Researcher: Which surface does this 72-residue minibinder cover on its target, a bacterial winged helix-turn-helix transcriptional regulator?

The target sequence is: MAVVVSTFQALADPTRLKILYALTKQTCCVRDLAILVGVSESAVSHQLRLLRDRHLVRQKRAGNVIYYSLDDGHLAVLFREAEHHADHVYQGIPDHPYFLDDTTHSPEK

The starting binder is: SIDVSSMTEEDFARLASAMIIILADRAERSGDRRLMRVFREIAEALARRYSDEPEVARYFAEAYEYIRRRLQ

Here is the predicted structure of the unmutated complex.
């Protein structure tokens, strides 16, 4: 239940999704995330607080700097699967939904 | 792969819609139809949010339709 709610909130906001996606690539501080995602540090900090409260990210102090990483291994795997799906399915396949709605409604695909 | 610093709104939609579909498939394999409905609602909300950008919205509309058919 908590993972579902947190995933919903992450997918409902482009900035939050970009932050999570960046953290699949590397551990980052707020300033680095702001540069990578293209938003203000305050916007990043706000989103990180929400994500931390939902246990999707964790933080570690290294001197005066706080670094963030993904706290959920299942989420990291999900992003990698989604990236792979997006790279191979959408880029090489027509926009028509029937490729996504294949004729094999396998209960276990 | 998608570079975060150059990620367009269409790239966002491709990644996010793929994630919705994968999560919905996992929910289906678990028999959790309530969770499938949650992801369908997420897809619908995103399609509406981007309704003035059809090249973005269509990815979420496709995810919505994908899940709707499997809930039938």
């Amino acid at each position: 239940m908590a993972v579902v709610v947190s995933t919903f909130q992450a997918l409902a906001d482009p900035t939050r999704l970009k932050i999570l996606y960046a953290l699949t690539k590397q551990t980052c501080c707020v300033r680095d995330l702001a540069i990578l995602v293209g938003v203000s540090e305050s916007a990043v900090s706000h989103q990180l607080r929400l994500l931390r409260d939902r246990h999707l990210v964790r933080q570690k102090r290294a001197g005066n700097v706080i670094y963030y990483s993904l706290d959920d291994g299942h989420l990291a795997v999900l992003f990698r699967e989604a990236e792979h799906h997006a790279d191979h399915v959408y880029q090489g396949i027509p926009d028509h939904p029937y490729f996504l709605d294949d004729t094999t409604h396998s209960p276990e695909k | 792969s998608i570079d975060v610093s150059s990620m367009t709104e269409e790239d966002f939609a491709r990644l996010a819609s793929a994630m919705i579909i994968i999560l919905a498939d996992r929910a289906e394999r678990s028999g959790d139809r309530r969770l499938m409905r949650v992801f369908r609602e997420i897809a619908e909300a995103l399609a509406r949010r981007y309704s003035d950008e059809p090249e973005v919205a269509r990815y979420f509309a496709e995810a919505y339709e994908y899940i709707r058919r499997r809930l039938q």

Modeller: It covers a largely hydrophobic, helical surface that includes target F8, L17, Y21, L78, F79 and A82, using its opening loop and three helices. All structures and binding outcomes here are computed predictions, not measurements.

Researcher: In the binder, A18 on helix 1 touches target A82 and H85, L35 on helix 2 touches target V4, and R69 on helix 3 grazes target D101. Is A18D/L35F/R69K harmful or helpful?

Modeller: Very harmful, by the prediction, so the starting binder remains the working design. No reliable bound arrangement emerges. Burying a charge against target A82 could be costly, but the mutations cannot be judged separately.

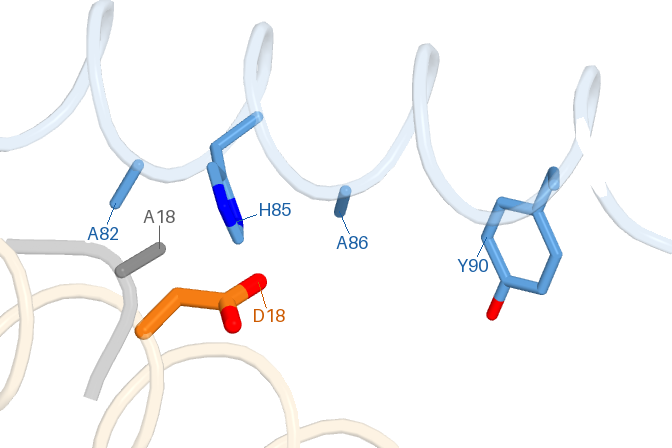
A18D is shown with target A82, H85, A86 and Y90, the old side chain gray, the new one orange and the target's residues blue. Dashes in these pictures mark polar contacts in a single prediction; a bond that most other predictions lack is treated as absent in the text.

Researcher: Binder V38, on helix 2, has no consistent contact with the target. Is V38I likely to strengthen binding?

Modeller: No, it is predicted to be neutral and is not kept. Isoleucine reaches target V5, and binder F39 meets target V4, but these contacts apparently add little.

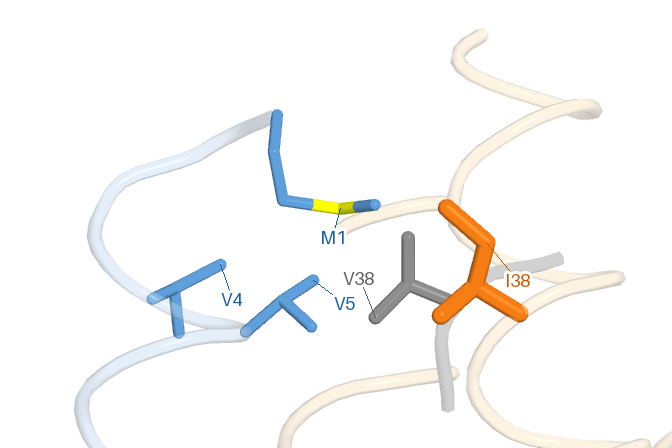
V38I is shown with target M1, V4 and V5.

Researcher: The binder's own V4, in the opening loop, rests on target Y21, A22 and L36. Could you tell me whether V4I makes a weaker binder?

Modeller: Not weaker, just equivalent in the prediction, so valine stays. Isoleucine has the same partners, and binder F39 again meets target V4. The site seems to accept an extra carbon without rewarding it.

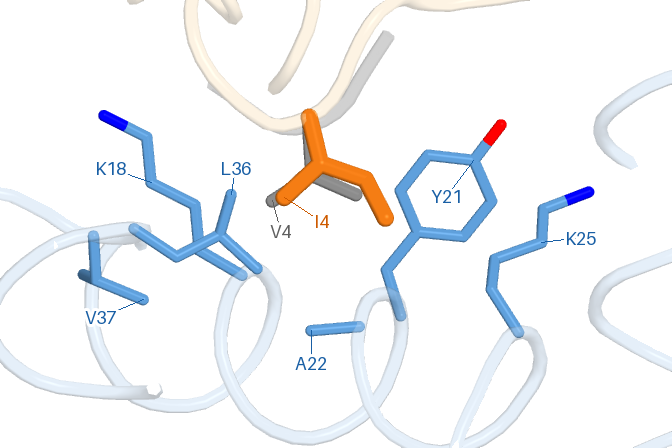
Binder V4I appears beside target Y21, A22 and L36.

Researcher: Binder I22, on helix 1, sits against target L78, E81 and A82. Does I22M weaken binding?

Modeller: Yes, predicted binding falls sharply, and the variant is dropped. It has no dependable placement on the target. Perhaps this position needs a compact, branched side chain, whereas methionine is long and flexible.

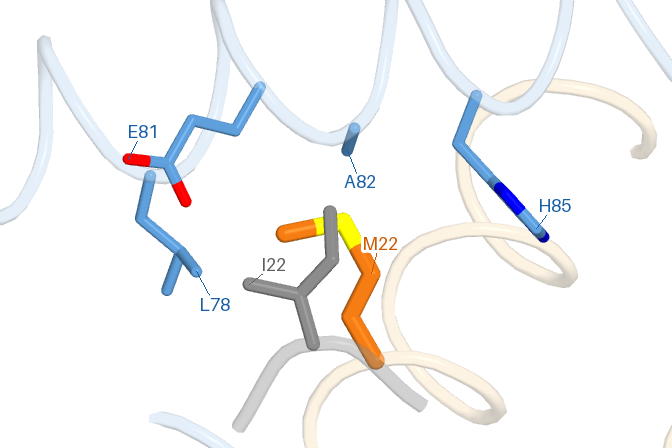
I22M is shown with target L78, E81, A82 and H85.

Researcher: Binder S1 brushes target K25, E83 and D87. On helix 1, R14 touches target Y90, and M19 lies among target L17, L78, F79 and A82. Does S1N/R14H/M19A do anything to binding at all?

Modeller: Yes, it greatly weakens modelled binding and is discarded. The complex is too uncertain to read contacts from. Alanine at 19 would plausibly leave a hydrophobic hollow unfilled, though the other mutations may contribute.

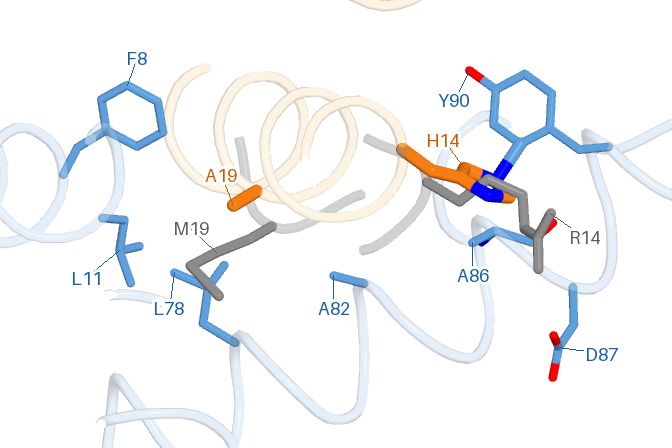
M19A and R14H appear with target F8, L78, A82, D87 and Y90.

Researcher: Back at binder V38, which lacks a steady partner, is V38F harmful or helpful?

Modeller: Harmful, apparently: computed binding is weaker, and the working design stands. No convincing bound structure appears, so I can only infer that a rigid ring is harder to accommodate than isoleucine.

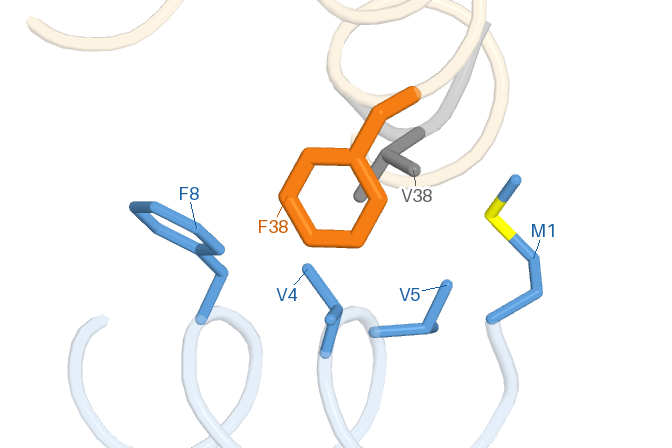
V38F is shown with target M1, V4, V5 and F8.

Researcher: At that same position, is V38Q likely to strengthen binding?

Modeller: Yes, the predicted gain is large, and this becomes the working design. Glutamine lies against target V5, while binder F39 meets target V4. The neutral isoleucine variant makes those contacts too, so they do not explain the gain. A flexible chain with a polar tip may suit a partly exposed edge better than isoleucine or phenylalanine does.

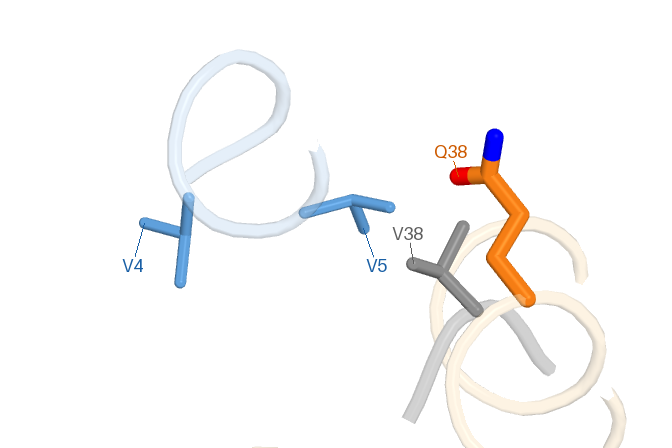
V38Q appears beside target V4 and V5.

Researcher: Binder L35 now only skims target M1 and V5. On helix 3, Y59 touches target Y90, and Y66 touches target Y98. I wonder whether L35Y/Y59A/Y66R makes a weaker binder.

Modeller: Yes, a weaker one in the prediction, so it is set aside. The new tyrosine rests on target V5, but binder Q38 loses that contact, and positions 59 and 66 disengage. Either the displaced glutamine or the lost aromatic packing could be responsible.

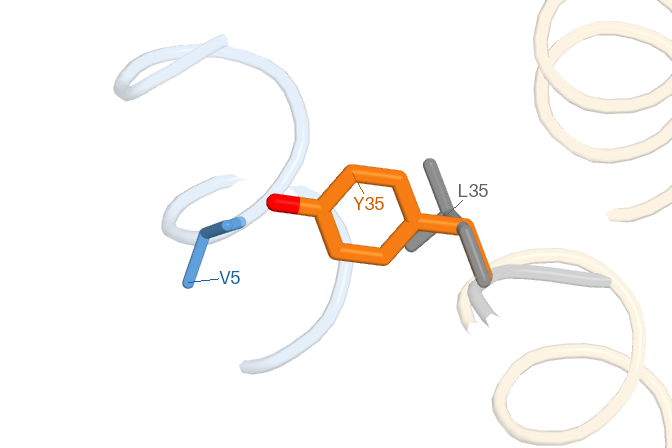
L35Y is shown with target V5, the old binder laid onto the new pose.

Researcher: Binder L15, on helix 1, contacts target L17, Y21, A82 and E83. Does L15I weaken binding?

Modeller: Yes, it is predicted to do so severely, and leucine stays. Isoleucine trades target L17 for F79. Binder I2 loses its packing and backbone hydrogen bond with target Y21, and binder M7 loses its backbone hydrogen bond to target K18. New contacts, including a salt bridge from binder E9 to target K18, apparently cannot compensate. Branching nearer the backbone may unsettle the neighbouring loop.

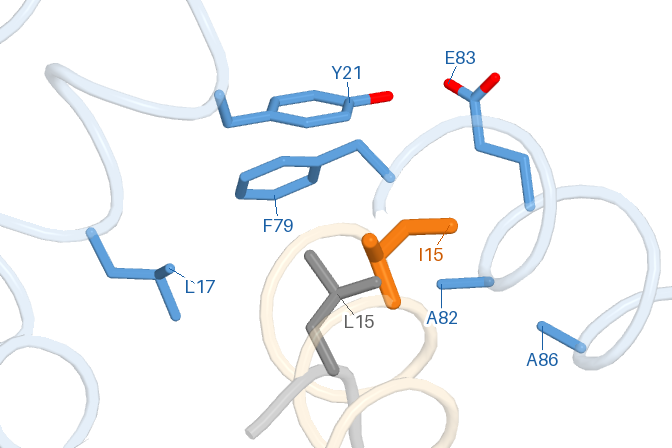
L15I appears among target L17, Y21, F79, A82 and E83.

Researcher: Binder F39, on helix 2, covers target V4, V5 and F8. Does F39M affect binding at all?

Modeller: Yes, it lowers expected affinity and is not adopted. Methionine keeps only target F8. Binder L15 gains target F79, while binder F12 loses target A12. The broad ring probably spans this hydrophobic patch better than a narrow chain.

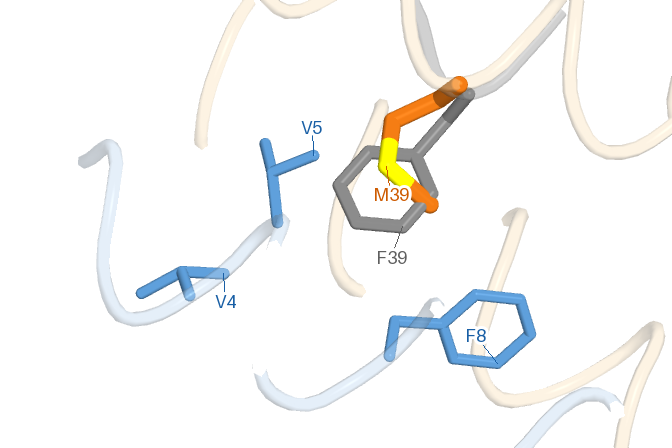
F39M is shown with target V4, V5 and F8.

Researcher: Binder R58, on helix 3, pairs with target D95 in the starting complex but has no stable partner in the working design. Is R58Q harmful or helpful?

Modeller: Neither, according to the prediction, so arginine remains. Glutamine finds no lasting contact either, suggesting that the charge matters little here.

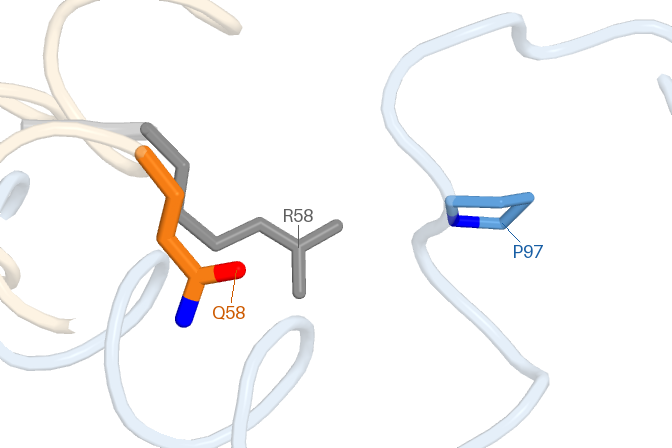
R58Q appears with target P97.

Researcher: Binder I42, on helix 2, leans on target F8. Is I42E likely to strengthen binding?

Modeller: Yes, modelled binding improves, and the mutation joins the working design. Glutamate keeps target F8, reaches target V5 and Q9, and hydrogen bonds to that glutamine. Binder L23 moves from target V4 to V3, and binder F39 also leaves target V4. Glutamate's carbon stem probably preserves the packing while its carboxylate satisfies a polar neighbour.

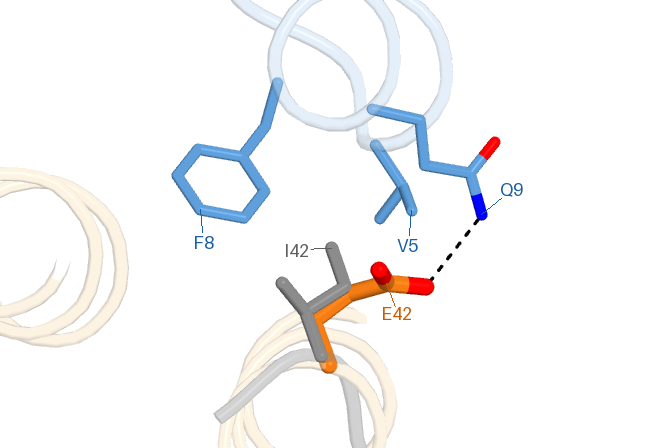
I42E is shown with target V5, F8 and Q9.

Researcher: Binder A18 still touches target A82 and H85, and binder M19 now contacts target F8, L17, L78, F79 and A82. L46, on helix 2, rests on target F8 and A12. Might you tell me whether A18S/M19I/L46N makes a weaker binder?

Modeller: Yes, it is predicted to be weaker and is not carried forward. Serine adds hydrogen bonds to target H85 and the backbone of target A86, and isoleucine exchanges target L17 for L11. Asparagine hardly reaches leucine's partners, and binder F39 loses target F8. Poorer packing around that ring may outweigh the new bonds, but this variant isolates no single cause.

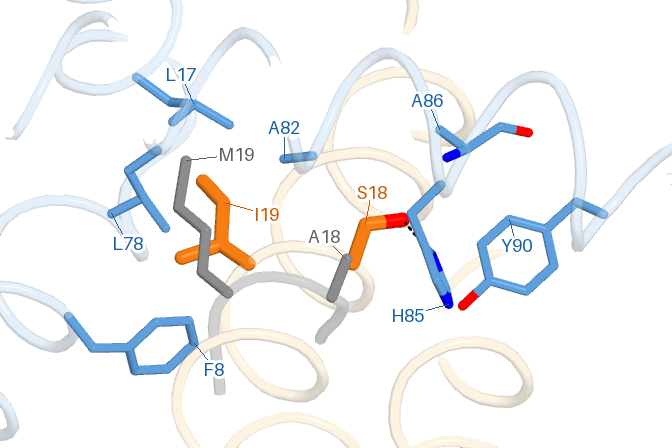
M19I and A18S appear with target F8, L17, L78, A82, H85 and A86.

Researcher: With binder A18 and M19 back on those same partners, and binder R69 making no regular contact, does A18L/M19L/R69H weaken binding?

Modeller: Yes, computed binding drops steeply, so the working design is unchanged. The binder shifts on the target. Its L18 touches target H85 and A86 but loses A82, its L19 loses target F8 and L17, and its H69 stays unengaged. Binder L15 and Y66 pick up target F79 and Y98, respectively. Crowding at 18 or shorter reach at 19 could explain the loss.

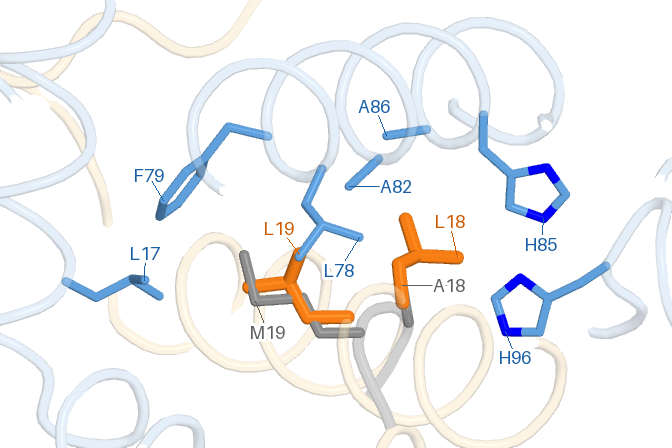
M19L and A18L are shown with target L17, L78, F79, A82, H85 and A86.

Researcher: Binder R68, on helix 3, has no persistent partner on the target. Does R68Q do anything to binding?

Modeller: Not really; it is predicted to be neutral and is left out. Glutamine also stays free of the target, as one would expect outside the interface.

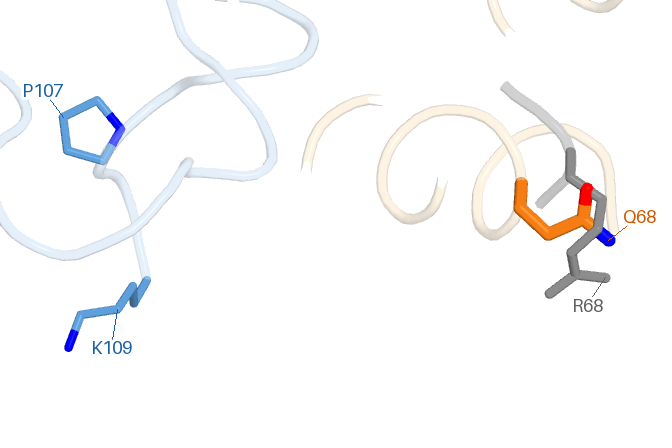
R68Q appears with target P107 and K109.

Researcher: Binder L46 lies against target F8 and A12. Is L46N on its own harmful or helpful?

Modeller: Strongly harmful in the prediction, so leucine is retained. Asparagine only grazes those residues and the binder shifts, although its L15 gains target F79. A short polar side chain probably cannot cover this nonpolar patch. The loss is milder alongside A18S/M19I, hinting that those mutations partly compensate.

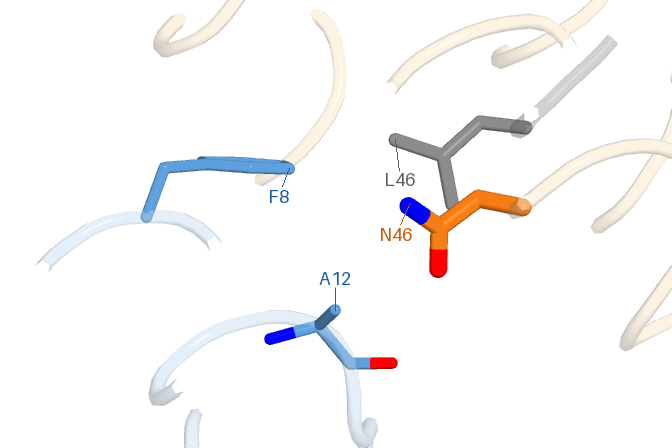
L46N is shown with target F8 and A12.

Researcher: In the binder's loop, I2 holds target Y21 through packing and a backbone hydrogen bond, and S5 brushes target L36. Binder I22 now touches target L78, E81, A82 and F99. Is I2F/S5R/I22V likely to strengthen binding?

Modeller: Yes, predicted binding is stronger, and all three enter the working design. Phenylalanine keeps both interactions with target Y21 and adds target A86. Arginine settles against target L36, while valine keeps just target L78 and E81. Binder V4, L15 and A18 gain target V37, F79 and A86, respectively. Fuller loop packing may help, or the smaller valine may let helix 1 sit closer, but no mutation can be credited alone.

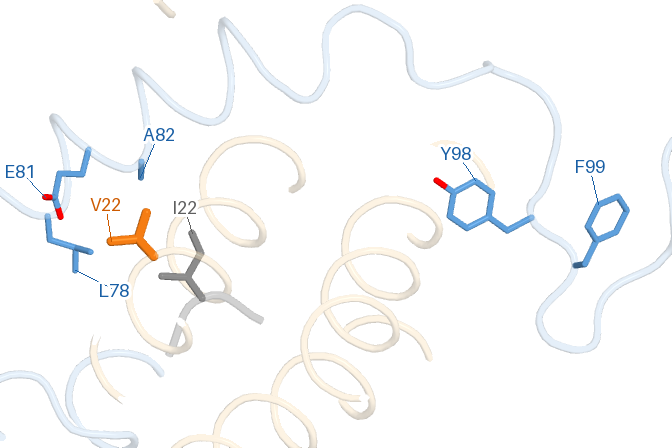
I22V appears with target L78, E81, A82, Y98 and F99.

Researcher: Binder D25, on helix 1, makes no sustained target contact. I was wondering whether D25N makes a weaker binder.

Modeller: Not weaker, just about equal as modelled, so aspartate stays. Asparagine makes no steady contact either, and the charge seems unimportant to the interface.

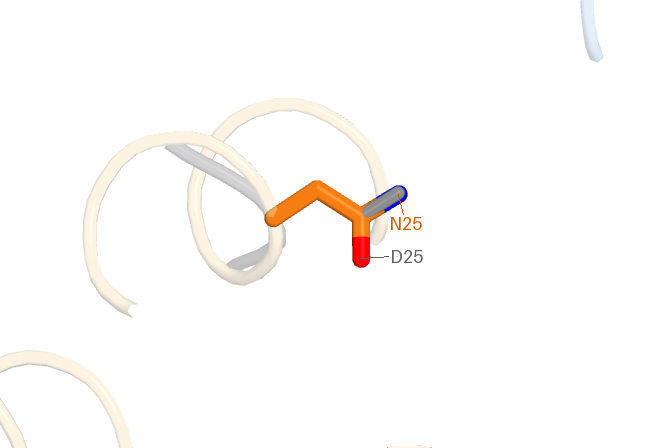
D25N is shown with no target residue close enough to be drawn.

Researcher: Which design comes out best overall?

Modeller: The one carrying I2F/S5R/I22V/V38Q/I42E. It is predicted to bind far better than the starting binder, and its interface is modelled with confidence.

Its sequence is: SFDVRSMTEEDFARLASAMIIVLADRAERSGDRRLMRQFREEAEALARRYSDEPEVARYFAEAYEYIRRRLQ

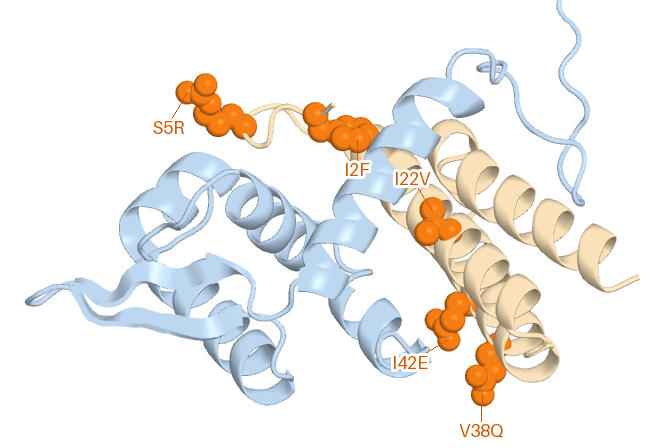
The whole final complex shows the target in pale blue and the binder in pale orange, with side chains that differ from the start as orange spheres.

Researcher: What does this target want from a binder?

Modeller: The predictions favor a closely fitted hydrophobic centre. On binder helix 1, that means leucine at 15 against target L17 and Y21, and a compact branched residue at 22 against target L78. Alanine at 18 and methionine at 19 also look well suited, though the evidence comes only from combined mutations. On helix 2, phenylalanine at 39 and leucine at 46 are favored around target F8.

Beside that centre, the predictions favor flexible side chains with polar tips: glutamine at 38 against target V5, and glutamate at 42 hydrogen bonding to target Q9. The binder's loop appears to do best when it keeps its backbone hydrogen bonds to target K18 and Y21, with binder F2 and R5 supported as a set with V22.

They disfavor isoleucine at 15, methionine at 22 or 39, phenylalanine at 38 and asparagine at 46, so even one hydrophobic residue in place of another can be costly when its shape differs. Removing the charge at binder 25, 58 or 68 leaves predicted binding about the same.